# Nanobody design against a HicB-like antitoxin

The target is a HicB-like antitoxin of toxin-antitoxin system domain-containing protein from Lactobacillales.

Target sequence: MLFYLAVFTQGERYITVTFPDIPSAITQGKTQEEALEMAQEVLGFALEDYEKYPKASDIVELQKQHPESTIAVIGIDMAAYNRRYHSKKAPNPFD

Starting nanobody, numbered sequentially along the chain: DVQLQASGGGSVQAGGSLRLSCVASQNLPRIKPGGWYRQVPGSQRERVALIFGGAATYAGSVEGRFTISRDNAKNSIYLQMNNLKPEDSAVYYCRARGDGYYWGQGTQVTVSS

Here is the predicted structure of the unmutated complex.
């Protein structure tokens, strides 16, 4: 089980979700519930590209950098994620 | 099964432009995560661009030159590549998620000096 901090920032139409430790993991949602759901999906999608998972940042330090944003802990089980999304036969041109 | 068809590769001179297209074989109500990857033989694959929930991220080497976009009505993901450089030469692969993971076949991009 891996845990990463997600930064939720309210914009005019969308809540933007970023992961400071995973630069490619960015998404958005119209509501907090949708943004949270999208955060879990993008976290798994982005982590697939790593051979060695990034270290997670400290929440206190991150909150200082983002005083107007909500920070939440997003957990993912990459083994379960891979079983869910790789249980179907899909060609992988890199293997 | 969903299949992705990538197209739009070709040969161009440096400074030129190409637009890659990736069409899904089935109507997926939402291709939430999608992306483009590239690989030069003998190198690790490189993530070029991702689009998810309308938000896009880019590799630093292509930021400002490449734009990923999505057309839900056509089940398509595009990569507009401007100001191409020889180092952009690679096989480009699209990726999308529906109820599983899907990869397109590669499309070759060759940029000559």
């Amino acid at each position: 089980m891996l845990f990463y901090l997600a930064v939720f920032t309210q914009g005019e139409r969308y809540i933007t979700v970023t992961f400071p430790d995973i630069p490619s993991a960015i998404t958005q949602g119209k509501t907090q519930e949708e943004a949270l759901e999208m955060a879990q999906e993008v976290l798994g999608f982005a982590l697939e590209d790593y051979e060695k998972y990034p270290k997670a940042s400290d929440i206190v330090e991150l909150q200082k950098q983002h005083p107007e944003s909500t920070i939440a802990v997003i957990g993912i089980d990459m083994a379960a994620y891979n079983r869910r999304y790789h249980s179907k036969k899909a060609p992988n041109p890199f293997d | 099964d969903v299949q992705l068809q990538a197209s739009g590769g070709g040969s161009v001179q440096a400074g030129g432009s190409l637009r890659l297209s990736c069409v899904a074989s089935q109507n997926l109500p939402r291709i939430k995560p999608g992306g483009w990857y590239r690989q030069v033989p003998g190198s690790q694959r490189e993530r070029v661009a991702l689009i998810f929930g309308g938000a896009a991220t880019y590799a630093g080497s292509v930021e400002g030159r490449f734009t990923i976009s999505r057309d839900n009505a056509k089940n398509s993901i595009y990569l507009q590549m401007n100001n191409l450089k020889p180092e952009d030469s690679a096989v480009y692969y699209c990726r999308a998620r529906g109820d599983g993971y899907y990869w397109g076949q590669g499309t070759q991009v060759t940029v000559s000096s």

All structures and effects on binding here are computational predictions, not measurements.

## 1. Phe52 and Arg97

The first candidate has isoleucine in place of Phe52 (CDR2) and tyrosine in place of Arg97 (CDR3). Phe52 packs against the target's Thr27, Met38, Glu41 and Val42, while Arg97 forms a salt bridge with Glu41 and a hydrogen bond with Tyr85. Predicted binding is weaker, so the starting design remains the reference. The complex cannot be modelled reliably, and neither replacement can be singled out.

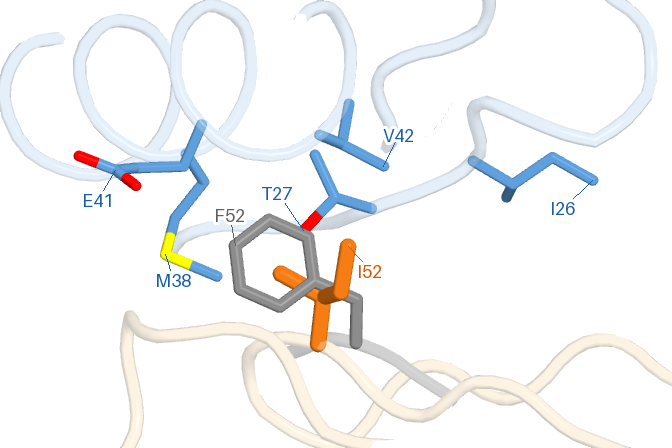
Isoleucine (orange) replaces Phe52 (gray), with the target's Thr27, Met38, Glu41 and Val42 in blue. The close-ups each come from a single predicted structure, whose polar contacts are dashed; some don't hold up in repeat predictions, and the text doesn't count them.

## 2. Arg30 and Gly53

Lysine goes in place of Arg30 (CDR1), which has no consistent target contact, and tryptophan in place of Gly53 (CDR2), whose backbone hydrogen-bonds to the target's Gln28. The candidate ranks worse. Its placement is uncertain; tryptophan may crowd the target's strand, but its effect is not isolated.

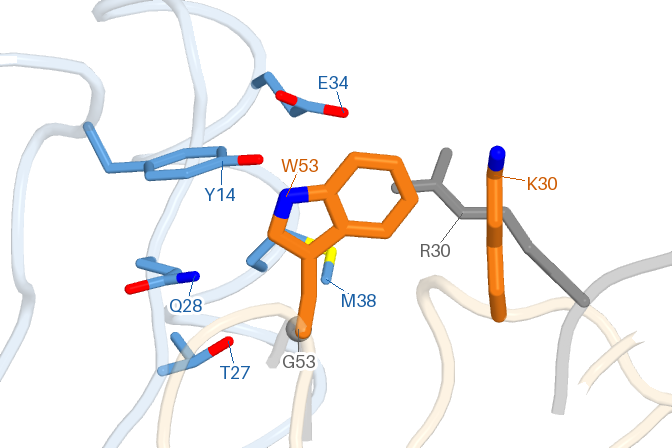
The Trp53 and Lys30 candidate is overlaid on the reference pose, by the target's Gln28, Glu34 and Met38.

## 3. Gly54

Glutamate is tried in place of Gly54, a CDR2 residue that grazes the target's Gln28. The ranking hardly moves. Glu54 only brushes the target's Tyr14 and Gln28, so it probably adds little, and hydrogen bonds gained and lost elsewhere may cancel.

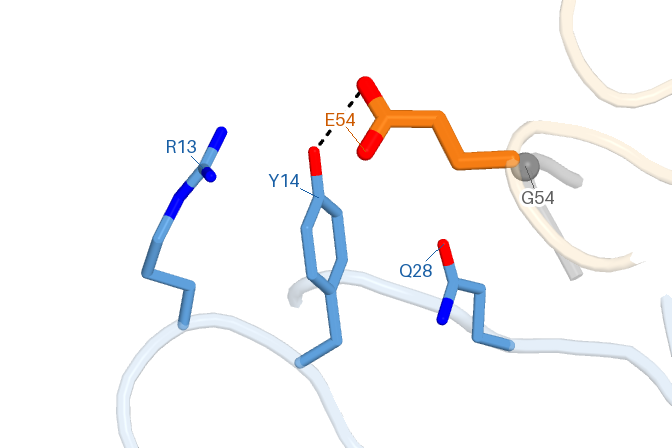
Glutamate replaces Gly54 near the target's Arg13, Tyr14 and Gln28.

## 4. Pro33 and Gly98

This candidate has alanine in place of Pro33 (CDR1), which rests on the target's Phe45, and aspartate in place of Gly98 (CDR3), which skims its Tyr85. Predicted binding is about the same. Ala33 preserves the packing and Asp98 finds no stable partner, which may explain the tolerance.

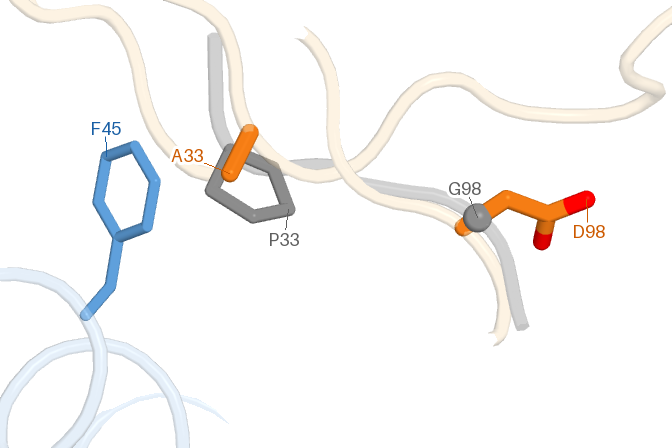
Alanine replaces Pro33 and aspartate replaces Gly98, shown with the target's Phe45.

## 5. Arg97

Phenylalanine in place of Arg97 alters the residue that engages the target's Glu41 and Tyr85. The candidate ranks level with the reference. Phe97 still lies against Tyr85, and the binder's Tyr101 now hydrogen-bonds to Glu41 instead of the target's Tyr81, perhaps compensating for the lost salt bridge.

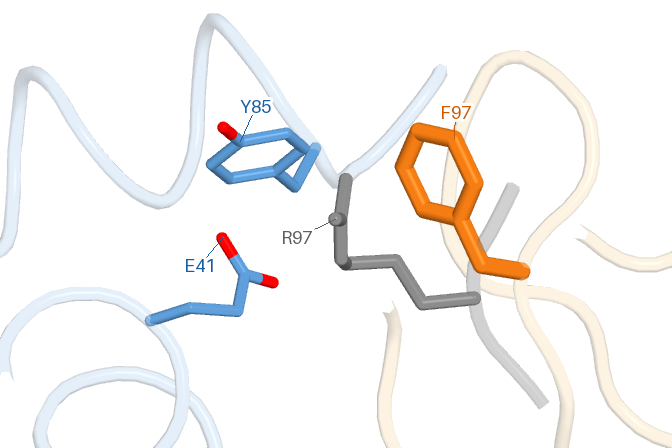
Phenylalanine replaces Arg97 beside the target's Glu41 and Tyr85.

## 6. Arg97

Asparagine in place of Arg97 puts a short, neutral side chain at the same site by the target's Glu41 and Tyr85. By the model, binding is about as likely as before. Asn97 hydrogen-bonds to Glu41 and touches the target's Phe45. Since both a ring and an amide serve here, the positive charge appears dispensable.

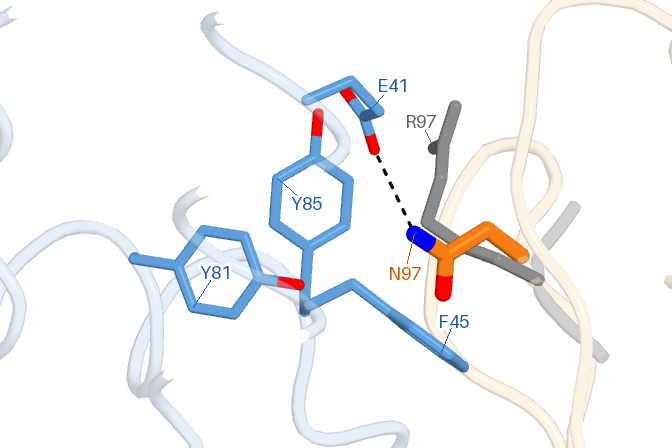
Asparagine replaces Arg97 among the target's Glu41, Phe45, Tyr81 and Tyr85.

## 7. Thr57

Isoleucine goes in place of Thr57 (CDR2), which hydrogen-bonds to the backbone of the target's Ser24 and packs against Ser24 and Ile26. The replacement is predicted to weaken binding. No dependable arrangement of the complex emerges. Isoleucine is larger and lacks a hydroxyl, so it may suit this polar backbone poorly.

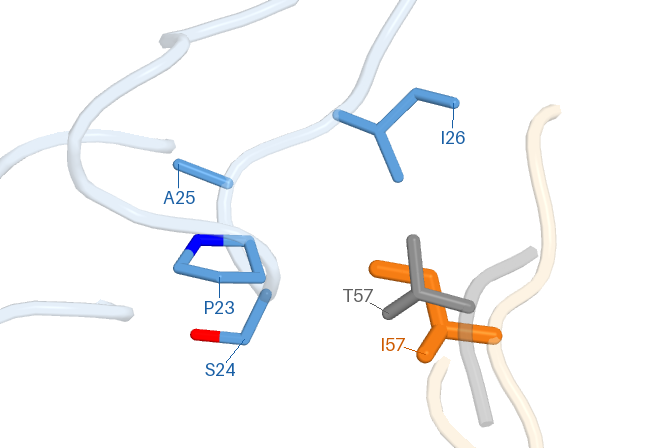
Isoleucine replaces Thr57 beside the target's Ser24 and Ile26.

## 8. Gly34

Methionine is tried in place of Gly34, a CDR1 residue in faint contact with the target's Phe45. Predicted binding is essentially unchanged. Met34 gets no more purchase on Phe45, and this flexible chain seems merely accommodated, although the binder's Arg97 loses its salt bridge.

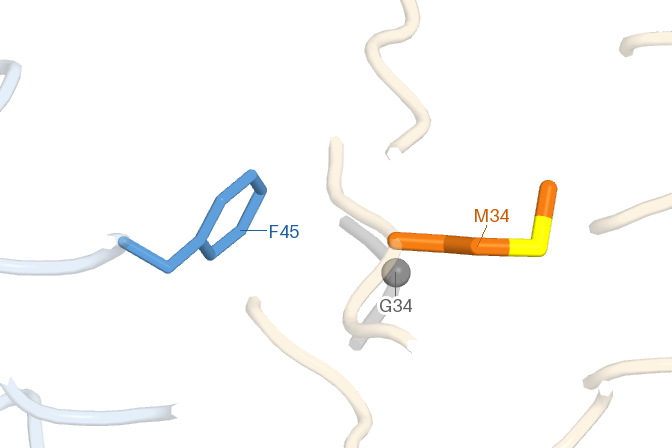
Methionine replaces Gly34 near the target's Phe45.

## 9. Pro33

Glycine in place of Pro33 removes the ring that sits against the target's Phe45. The candidate ranks far better and becomes the reference. Gly33 scarcely meets Phe45, while the binder's Arg97 now packs against it. The contacts alone do not explain so large a gain. Since alanine, in its pair, made no difference, glycine's backbone freedom or the space it leaves may be what helps.

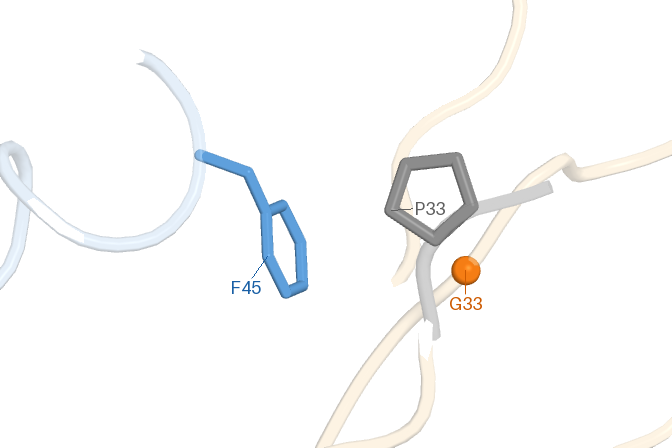
Glycine replaces Pro33 next to the target's Phe45.

## 10. Gly34

With Gly33 carried forward, phenylalanine goes in place of Gly34, still only grazing the target's Phe45. This candidate is less likely to bind, by the model. The rings make little contact, and the binder's Arg47 shifts from the target's Ser24 toward Asp49. A rigid ring may fit less easily than methionine, though the two are tested in different backgrounds.

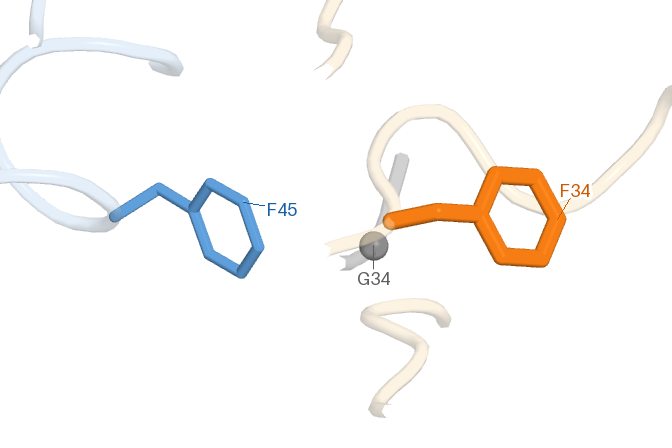
Phenylalanine replaces Gly34 near the target's Phe45.

## 11. Phe52 and Gly100

Asparagine goes in place of Phe52, which now lies against the target's Met38, Glu41, Val42 and Phe45, and leucine in place of Gly100 (CDR3), which brushes its Tyr85. Predicted binding is far weaker. Asn52 hydrogen-bonds to the target's Thr27 but keeps only Val42 of those helix contacts, and Leu100 finds little to hold. Losing the ring on this largely nonpolar patch is a plausible cause, consistent with candidate 1, but neither candidate isolates it.

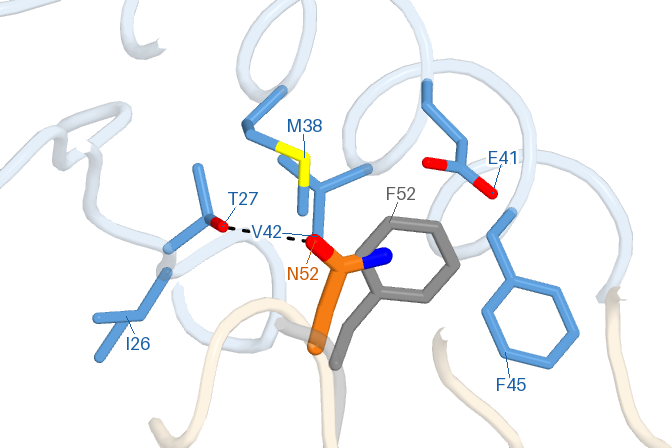
Asparagine replaces Phe52 by the target's Thr27, Met38, Val42 and Phe45.

## 12. Arg95

Alanine is tried in place of Arg95, the CDR3 residue that forms salt bridges with the target's Glu48 and Asp49. The candidate ranks worse. Ala95 makes no lasting contact, and although the binder's Arg47 pairs with Asp49, this acidic patch probably misses the arginine that spans it.

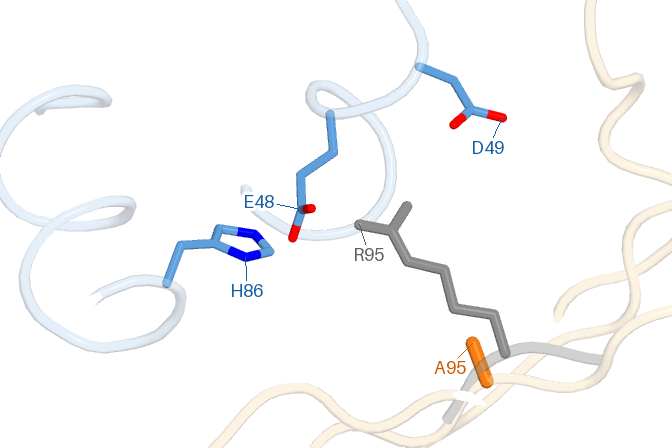
Alanine replaces Arg95 opposite the target's Glu48 and Asp49.

## 13. Tyr101

Threonine goes in place of Tyr101 (CDR3). The tyrosine packs against the target's Phe45, Glu48, Tyr81, Tyr85 and His86, hydrogen-bonds to Tyr81, and pairs backbone to backbone with Tyr85. Predicted binding is stronger, and this becomes the reference. Thr101 keeps the backbone pairing and hydrogen-bonds to Glu48, while the binder's Arg47 regains a salt bridge with the target's Asp49. A compact polar group may fit here better than a ring, despite covering less surface.

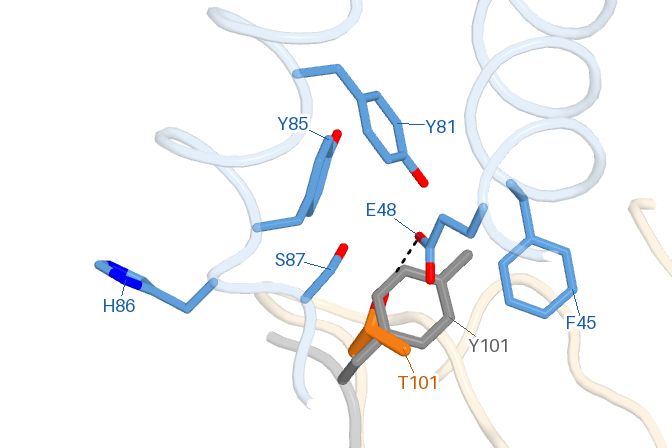
Threonine replaces Tyr101 among the target's Phe45, Glu48, Tyr81, Tyr85 and His86.

## 14. Gly53 and Thr57

This candidate has asparagine in place of Gly53, whose backbone bonds to the target's Gln28, and serine in place of Thr57, which now only packs against its Ser24 and Ile26. It is more likely to bind, by the model, and both replacements are carried forward. Asn53 adds hydrogen bonds to the target's Gln28 backbone and Glu34, and rests on Met38. Ser57 restores the hydrogen bond to the Ser24 backbone. Both plausibly help, and their shares cannot be separated.

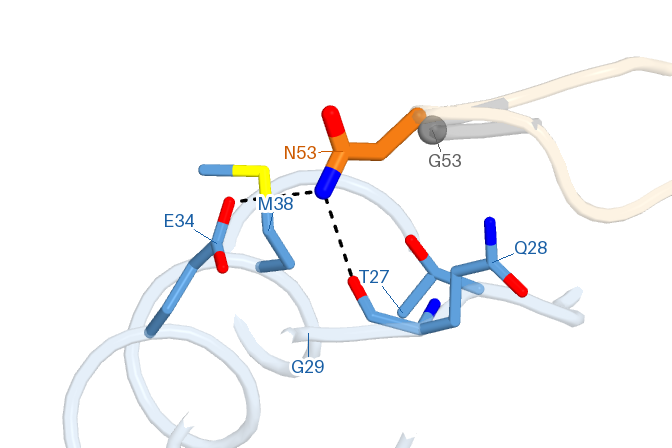
Asparagine replaces Gly53 beside the target's Gln28, Glu34 and Met38.

## 15. Gly98 and Thr101

Aspartate goes in place of Gly98, at the fringe of the target's Tyr85, and glycine in place of Thr101, which bonds to its Glu48 and the Tyr85 backbone. The pair is predicted to weaken binding. Gly101 makes neither bond, and the binder's Arg45 and Trp103 lose packing on the target's tail. Asp98 remains peripheral and was tolerated in candidate 4, so Gly101 is the likelier, though unproven, cause.

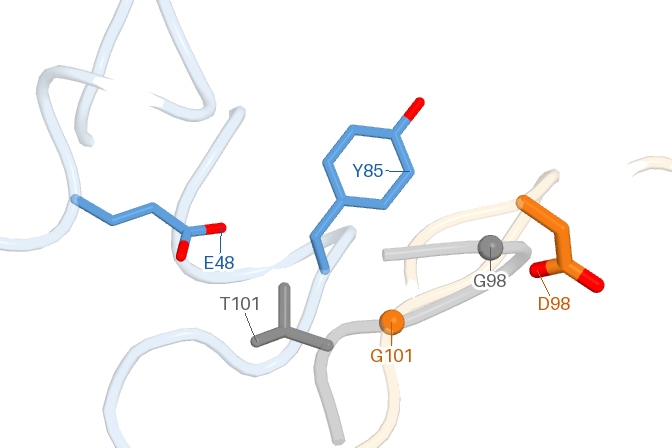
Glycine replaces Thr101 and aspartate replaces Gly98, shown with the target's Glu48 and Tyr85.

## 16. Asp99

Asparagine is tried in place of Asp99, a CDR3 residue lightly touching the target's Arg84 and Tyr85. The ranking stays about the same. Asn99 is equally marginal, suggesting that the negative charge contributes little.

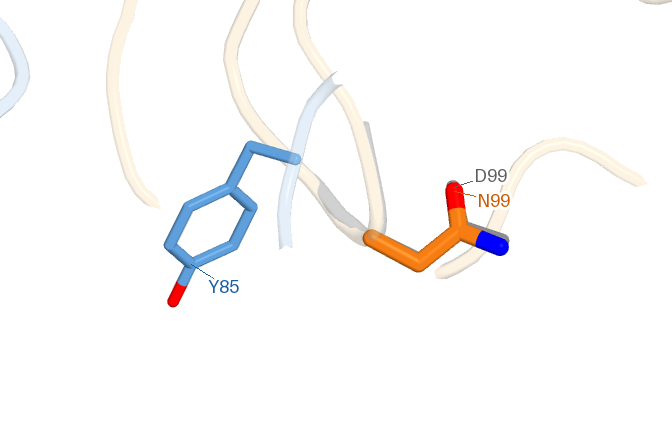
Asparagine replaces Asp99 near the target's Tyr85.

## 17. Asn53 and Thr101

Methionine goes in place of both Asn53, whose side chain hydrogen-bonds to the target's Gln28 and Glu34, and Thr101, which hydrogen-bonds to its Glu48. The candidate ranks worse. The methionines keep the backbone bonds and pack against the target, Met53 on Met38 and Met101 on Phe45 and His86. That packing apparently cannot repay the lost side-chain hydrogen bonds, though either site could be responsible.

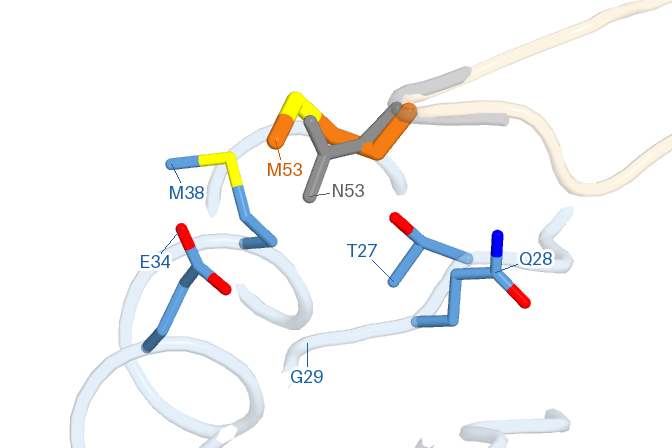
Methionine replaces Asn53 beside the target's Gln28, Glu34 and Met38.

## 18. Gly100

Alanine in place of Gly100 adds a methyl group where the binder skims the target's Tyr85. Predicted binding holds about steady. Ala100 only grazes the target's Tyr85 and Lys88, so the position seems to have room for a small side chain but little use for it.

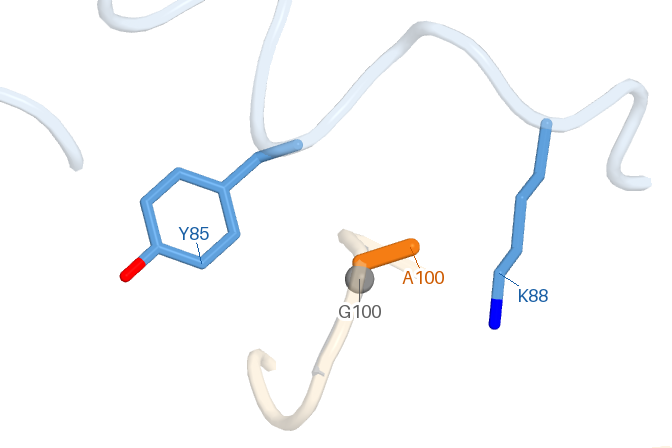
Alanine replaces Gly100 near the target's Tyr85 and Lys88.

## 19. Asn53

Lysine goes in place of Asn53, the partner of the target's Gln28, Glu34 and Met38. Predicted binding is weaker. Lys53 forms a salt bridge with Glu34 but loses the side-chain bond to the Gln28 backbone, and the binder's Phe52 and Ser57 each lose some packing. A short amide's fit seems to matter more than a complementary charge.

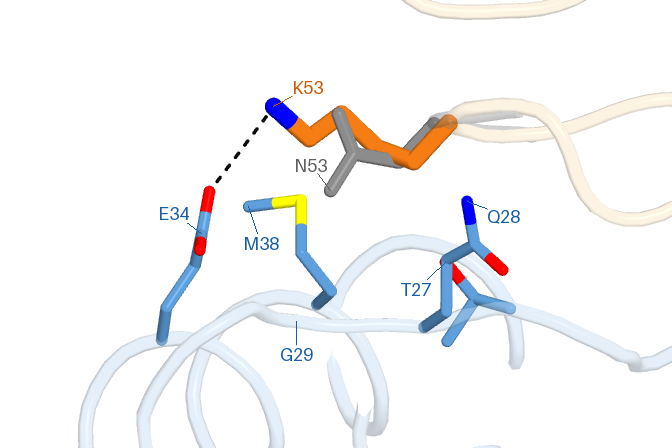
Lysine replaces Asn53 beside the target's Gln28, Glu34 and Met38.

## What the predictions favor

The best design is candidate 14, carrying Gly33, Asn53, Ser57 and Thr101. It ranks far better than the start, and its interface is predicted with confidence.

Final sequence: DVQLQASGGGSVQAGGSLRLSCVASQNLPRIKGGGWYRQVPGSQRERVALIFNGAASYAGSVEGRFTISRDNAKNSIYLQMNNLKPEDSAVYYCRARGDGTYWGQGTQVTVSS

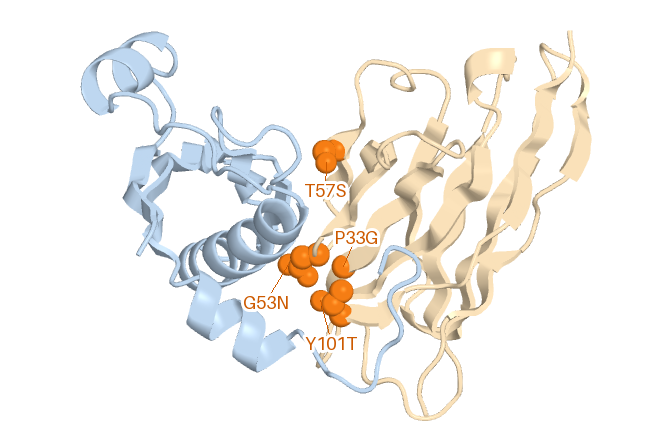
The final complex shows the target in pale blue and the binder in pale orange, with the changed side chains as orange spheres.

In CDR1, the predictions favor glycine at 33, beside the target's Phe45, and disfavor phenylalanine at 34. In CDR2, they favor a short amide at 53 for the target's Gln28 and Glu34, and a small hydroxyl residue at 57 for its Ser24 backbone. Lysine at 53 and isoleucine at 57 are best avoided. Phe52, covering the target's helix from Met38 to Phe45, looks worth keeping, although it is only ever replaced as part of a pair.

In CDR3, the predictions favor arginine at 95 against the target's Glu48 and Asp49, and threonine at 101 for Glu48 and the Tyr85 backbone. Candidates with glycine or methionine at 101 rank worse, each alongside another replacement. Binder positions 54 and 97 to 100 tolerate some change without predicted gain.

The framework also carries the modelled interface, though it is untested. The binder's Tyr37, Arg45 and Arg47 meet the target's Asp49, and its Tyr93 and Trp103 pack against the target's Pro93 and Phe94. Overall, the predictions favor keeping these aromatic and basic anchors while placing compact hydrogen-bonding side chains, rather than extra bulk, against the target's backbone and acidic residues.